Biochemist: An aspartate on a target strand stands out at this site, meeting both side chain and backbone of our nanobody. The target is a Phaseoleae B3 domain-containing protein of the At2g33720 family.

Target sequence: MTTMNPQNVQENLETTEQEDDSDPETLESQAGPWKIKKKLQIFDLNKRLLVLKRQAERFVLPVLEASDDEIEKGYEVDIWDVDTKTTHSLIFQKRSKSYVFTGNWNEDFCKRRDLKLYDTVGLYWDPSNKCFDFSVLEVRKDRV

Starting nanobody: EVQLVESGGGLVQAGGSLRLSCVASGIDIENDRMAWYRQPPGNERDWVATIGLANIYYADSVKGRFTVSRDNAKNTLYLQMNSLEPEDTATYYCWDRDADIWGQGTLVTVSS

This is the structural model for those sequences.
Amino acid sequence: MTTMNPQNVQENLETTEQEDDSDPETLESQAGPWKIKKKLQIFDLNKRLLVLKRQAERFVLPVLEASDDEIEKGYEVDIWDVDTKTTHSLIFQKRSKSYVFTGNWNEDFCKRRDLKLYDTVGLYWDPSNKCFDFSVLEVRKDRV
Amino acid sequence: EVQLVESGGGLVQAGGSLRLSCVASGIDIENDRMAWYRQPPGNERDWVATIGLANIYYADSVKGRFTVSRDNAKNTLYLQMNSLEPEDTATYYCWDRDADIWGQGTLVTVSS
């Protein structure tokens, strides 16, 4: 059983210390239309898609006409799947240290698109259509 | 075989009201993102309103005067237009974004 991920990340913090002075531009260098890119982890493959607090504050919260209370209770948003050209909705909700897209995530995305571990998905707000666009940006080859 | 057909346009005095209908056949619109556009004479097609699953959006020029709705049992999209102004004169089109289908339009003329 190889559990090197937490130890590898934490014990390799000397790389992080050498990069302290470049980090704000890293979020903006995720440029292109897909402001939120997620390589799916095991916990993203069921009930919800995790969105980091910094991503939510930069790329989601500013475009929603929603109060903090509405976000804490769960705020429904429109999603356009650009690959299949279909309309869906998700619930955007605040958690203690992060945010999630939940609601129809399992049925309308994980199952419908057959999402797998380490697939990369993208989301961004399309101001001309006033919805979030969704795409599967990278998949494993055996899924052709 | 798949089409959207608008109706309900016509001549109306300023301050009046009209309700436009957009009836779909060959597709279901229930879970689709639908929109209304209009094309004033001699001008480009302008966005009017959009209805999604979660939210409805209006152009600033029509907010408070126009209301979009849909009746899934009749497979029909509506545009209720109140307090009409001469600047609302245009051919009105409905669009189903998911199917990428446009109607042929219905003319609305608002006279002073």

How do they fit together?

Structural biologist: Every structure and binding outcome here is computed, not measured. Numbering runs sequentially along each chain. That aspartate, Asp78, forms a salt bridge with the binder's Arg33 in CDR1 and hydrogen bonds with the CDR2 backbone, while CDR3 covers target Trp80 and Thr87. This design is our reference until a mutant improves on it.

Biochemist: How does N55R, in CDR2, fare against the reference?

Structural biologist: It is predicted to fare far worse. The backbone of Asn55 hydrogen-bonds to target Asp78. The mutant cannot be placed reliably, so its contacts offer no explanation.

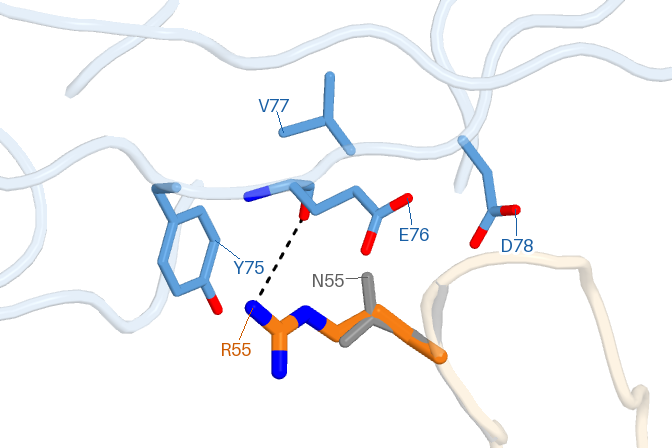
N55R, with the old side chain gray, the new one orange, and target Tyr75, Glu76, Val77 and Asp78 blue. Each close-up shows one of several predicted models, with close polar atoms joined by dashes; the text goes by what most predictions agree on, which may be fewer bonds.

Biochemist: Does L53V enhance affinity, reduce it or leave it alone?

Structural biologist: It sharply reduces predicted affinity. Leu53 in CDR2 bonds to target Asp78 through its backbone and rests against Thr87, His88 and Ser89. Valine gives no convincing complex, perhaps because it is too short for that patch.

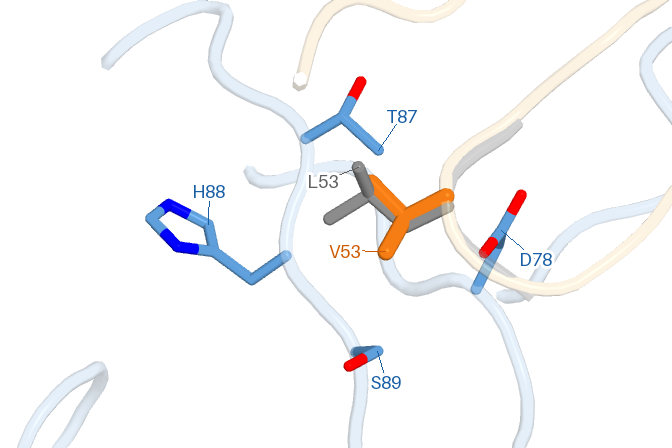
L53V beside target Asp78, Thr87, His88 and Ser89.

Biochemist: Would dropping Y57W mean missing a better binder?

Structural biologist: No, modelled binding declines steeply. Tyr57 in CDR2 lies against target Lys130, and with tryptophan the docking becomes uncertain. The larger ring may not fit.

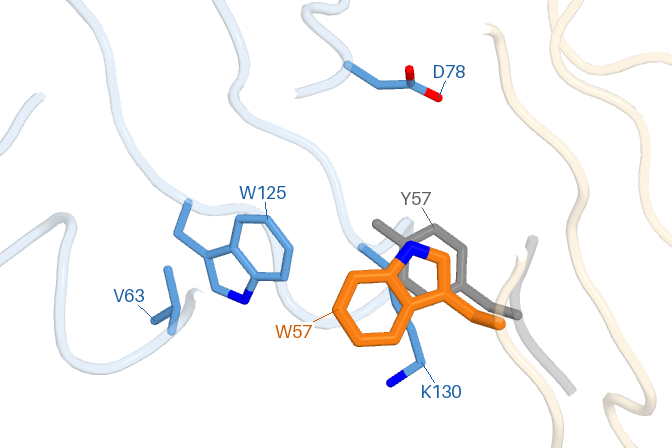
Y57W with target Val63, Asp78, Trp125 and Lys130.

Biochemist: How does affinity respond to Y57D?

Structural biologist: Predicted affinity falls a long way, with no dependable pose. Aspartate might seem a natural partner for target Lys130, but both replacements suggest that a ring of tyrosine's size matters more than charge.

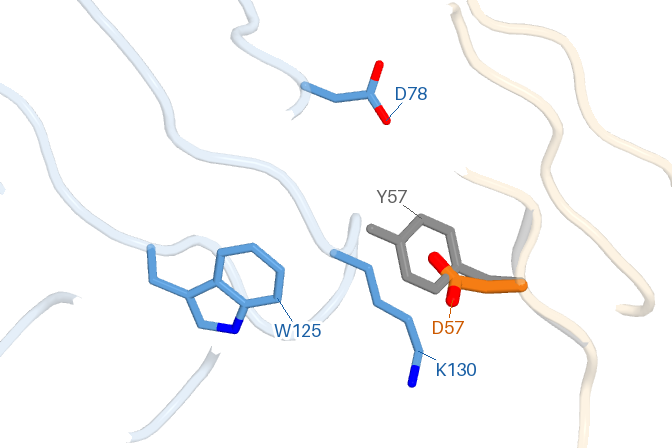
Y57D laid onto the reference pose, near target Asp78, Trp125 and Lys130.

Biochemist: How does R97L, in CDR3, compare?

Structural biologist: Far worse, by prediction. Arg97 leans on target Trp80 and Asn129, whereas the mutant has no clear placement. Leucine probably lacks the reach and the flat, charged tip that suit aromatic and polar neighbours.

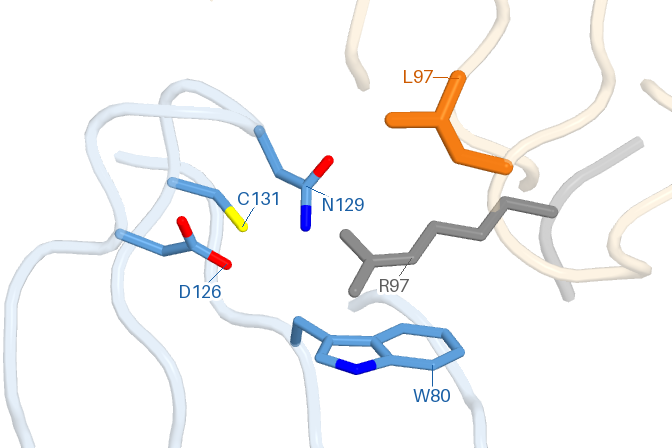
R97L among target Trp80, Asp126, Asn129 and Cys131.

Biochemist: How would you categorise D98F?

Structural biologist: Strongly affinity-reducing in the model. Asp98 in CDR3 touches target Trp80 and Thr86 and hydrogen-bonds to the side chain and backbone of Thr87. A phenyl ring cannot make those bonds and may crowd the site, though no trustworthy pose confirms this.

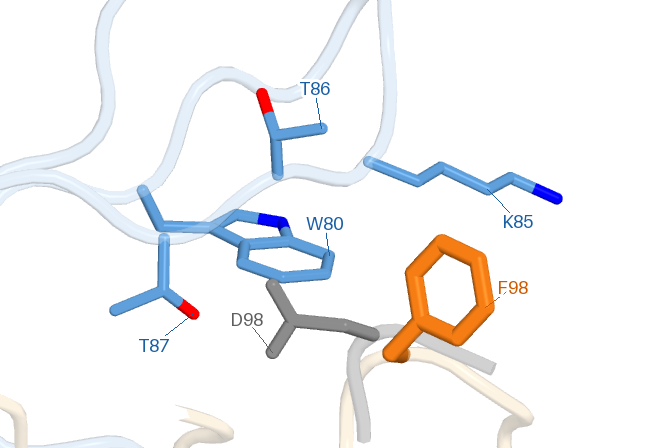
D98F facing target Trp80, Lys85, Thr86 and Thr87.

Biochemist: If I skip R33L, do I miss a better binder?

Structural biologist: Yes, it is predicted to bind better and becomes the reference. Arg33 gives up its salt bridge to target Asp78 and its bonds to the backbone of Asn129 and Lys130. Leucine keeps the packing on Thr87 and Cys131, and its backbone now bonds to Thr87. A smaller, uncharged residue may settle there more easily.

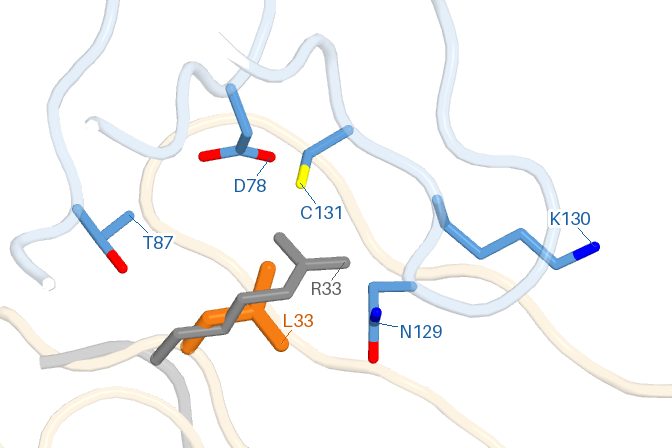
R33L with target Asp78, Thr87, Asn129, Lys130 and Cys131.

Biochemist: What does adding D98K do to affinity?

Structural biologist: Predicted affinity rises, so Lys98 joins Leu33 in the reference. Lysine retains only the contact with target Trp80, losing Thr86 and the hydrogen bonds to Thr87, and binder Leu53 also leaves Thr87. A cation beside an aromatic ring can be favorable, but the contacts do not really explain the gain.

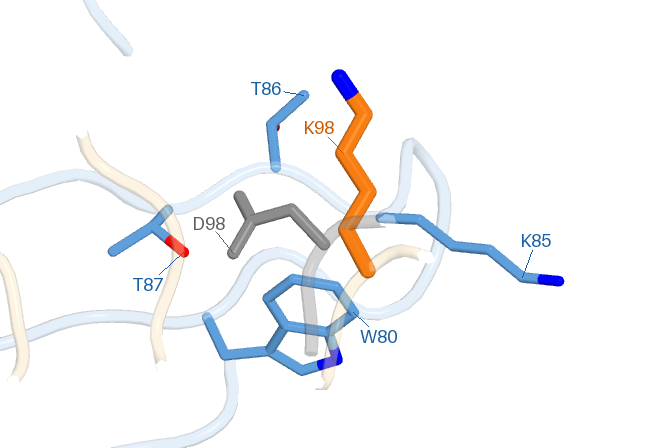
D98K near target Trp80, Lys85, Thr86 and Thr87.

Biochemist: How does G52T fare?

Structural biologist: Much worse in the prediction, with no reliable binding arrangement. Gly52 in CDR2 only grazes target Asp78. A branched side chain could disturb the neighbouring backbone that holds this aspartate.

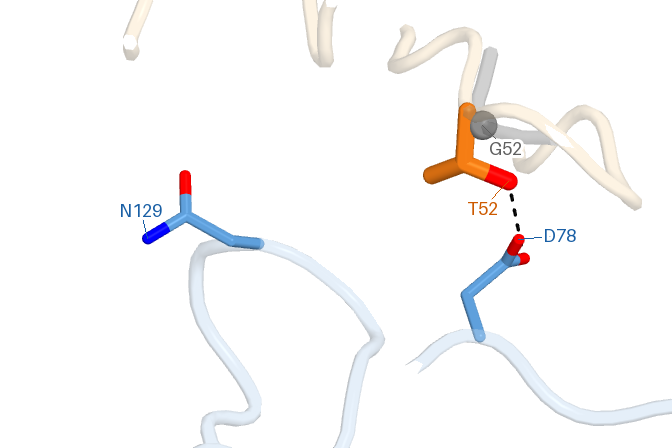
G52T beside target Asp78 and Asn129.

Biochemist: Is L33F/N55T enhancing, reducing or neutral?

Structural biologist: It greatly reduces computed affinity. Leu33 touches just target Cys131 in the reference, while Phe33 also reaches Asp78, Ile79, Trp80 and Thr87. Thr55 adds packing and a hydrogen bond at Asp78 but loses asparagine's bond to the Glu76 backbone. Binder Asn31 gains a backbone bond to Thr87, and binder Ala54 leaves Val77. Extra contact need not mean a better fit, and neither mutation can be blamed alone.

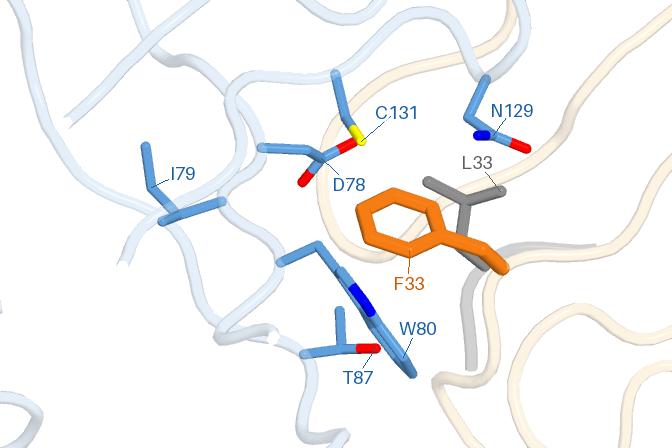
L33F amid target Asp78, Ile79, Trp80, Thr87, Asn129 and Cys131.

Biochemist: Would leaving out D32E/A54D cost me a better binder?

Structural biologist: No, expected binding drops heavily, and the pose is unresolved. In the reference, Asp32 of CDR1 brushes target Thr87, while Ala54 of CDR2 sits against Glu76 and Val77, its backbone bonded to Asp78. A carboxylate between those acids may be repelled, but the pair does not isolate that effect.

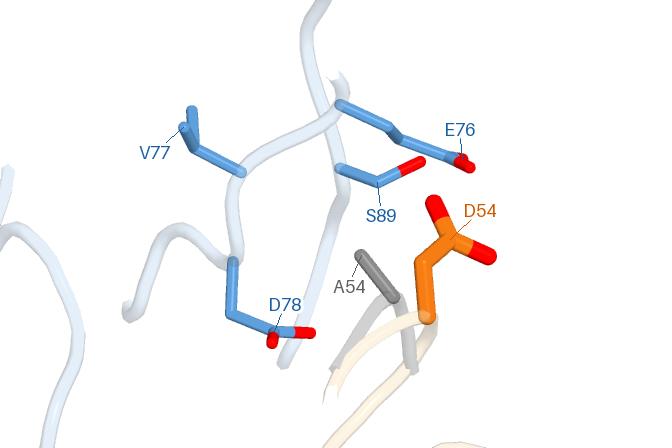
A54D laid onto the reference pose, with target Glu76, Val77, Asp78 and Ser89.

Biochemist: Describe the change in affinity with L33Q/N55R.

Structural biologist: Predicted affinity rises, and the reference now carries Gln33, Arg55 and Lys98. Glutamine trades leucine's contact with target Cys131 for a hydrogen bond to the Asn129 backbone. Arg55 preserves the bonds to Glu76 and Asp78 and adds packing and a hydrogen bond at Tyr75. Since N55R alone does badly in the starting design, its effect apparently depends on the surroundings, perhaps on whether binder position 33 is also arginine.

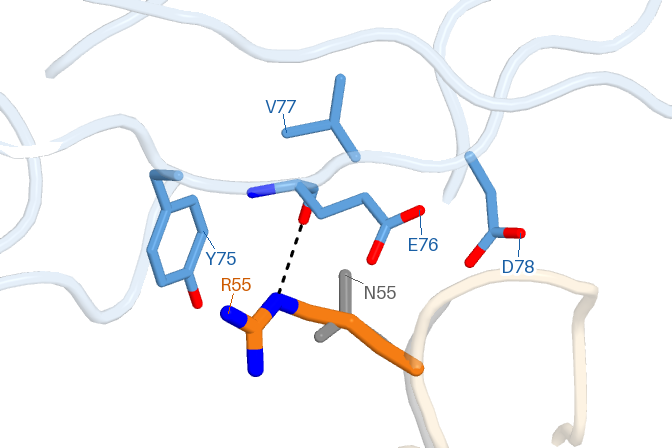
N55R alongside target Tyr75, Glu76, Val77 and Asp78.

Biochemist: How does D32S/Q33L compare with that reference?

Structural biologist: It is predicted to fare about equally, so the reference stands. Ser32 skims target Thr87 as aspartate does, Leu33 swaps the Asn129 bond for Cys131 packing, and binder Tyr57 loses contact with Trp125. This hints that glutamine is not essential to the preceding gain.

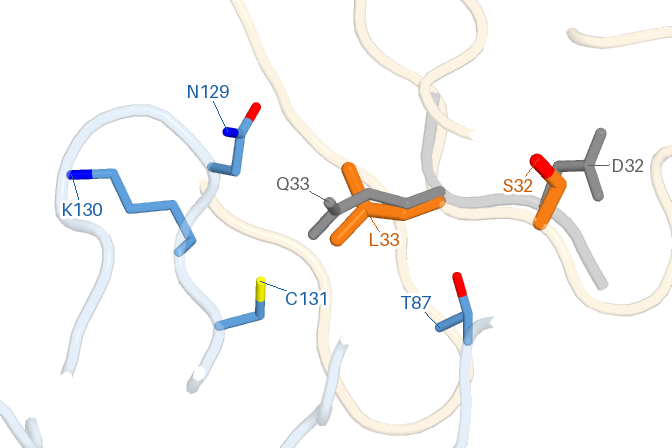
Q33L and D32S with target Thr87, Asn129, Lys130 and Cys131.

Biochemist: Which category does R55H fall into?

Structural biologist: Affinity-neutral in the model, so Arg55 stays. Histidine makes the same contacts with target Tyr75, Glu76 and Asp78, suggesting that a flat hydrogen-bonding group matters more here than a full positive charge.

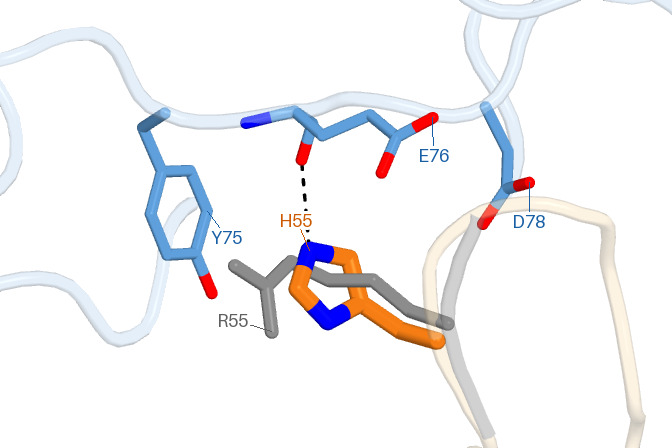
R55H near target Tyr75, Glu76 and Asp78.

Biochemist: Would I miss a better binder by dropping E30S/D32S/K98D?

Structural biologist: Yes, keep it as the reference, because predicted binding improves. In CDR1, position 30 has no steady target contact either way, and position 32 still only brushes Thr87. Restored Asp98 gives up lysine's Trp80 contact but regains Thr86 and the bonds to Thr87, while binder Gln33 now packs against Thr87 and Cys131. Removing the CDR1 acids might make Asp98 more welcome than before, but no mutation earns separate credit.

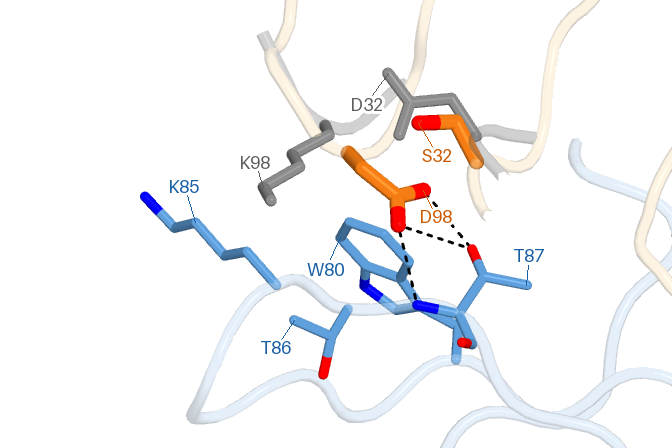
K98D and D32S with target Trp80, Lys85, Thr86 and Thr87.

Biochemist: Which design is best overall?

Structural biologist: That one, which is E30S/D32S/R33Q/N55R relative to the start. It is predicted to bind far better than the starting nanobody, with a confidently modelled interface.

Final nanobody: EVQLVESGGGLVQAGGSLRLSCVASGIDISNSQMAWYRQPPGNERDWVATIGLARIYYADSVKGRFTVSRDNAKNTLYLQMNSLEPEDTATYYCWDRDADIWGQGTLVTVSS

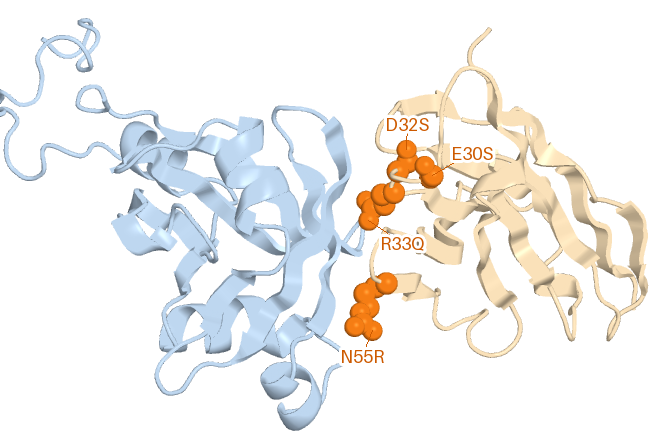
The whole final complex, with the target pale blue, the binder pale orange and side chains that differ from the start as orange spheres.

Biochemist: So what does this target want from a binder?

Structural biologist: The predictions favor a CDR2 backbone bonded to target Asp78, with small Gly52 and Ala54, and Leu53 reaching target Thr87 and His88. Binder position 33 does well with leucine or glutamine, uncharged and medium-sized. In the Gln33 background, arginine or histidine at 55 suits target Tyr75.

Around that core, binder Trp47 and Tyr57 cover target Lys130, and binder Trp95 meets Asn129. The binder's Arg97 lies on target Trp80 and forms salt bridges with Asp126 and Asp133. Position 98 takes aspartate for Thr87 or lysine for Trp80, depending on the background.

The predictions disfavor valine at binder position 53, threonine at 52, tryptophan or aspartate at 57, leucine at 97 and phenylalanine at 98. They also argue against L33F/N55T and D32E/A54D as pairs, and against Arg55 in the otherwise unchanged starting design.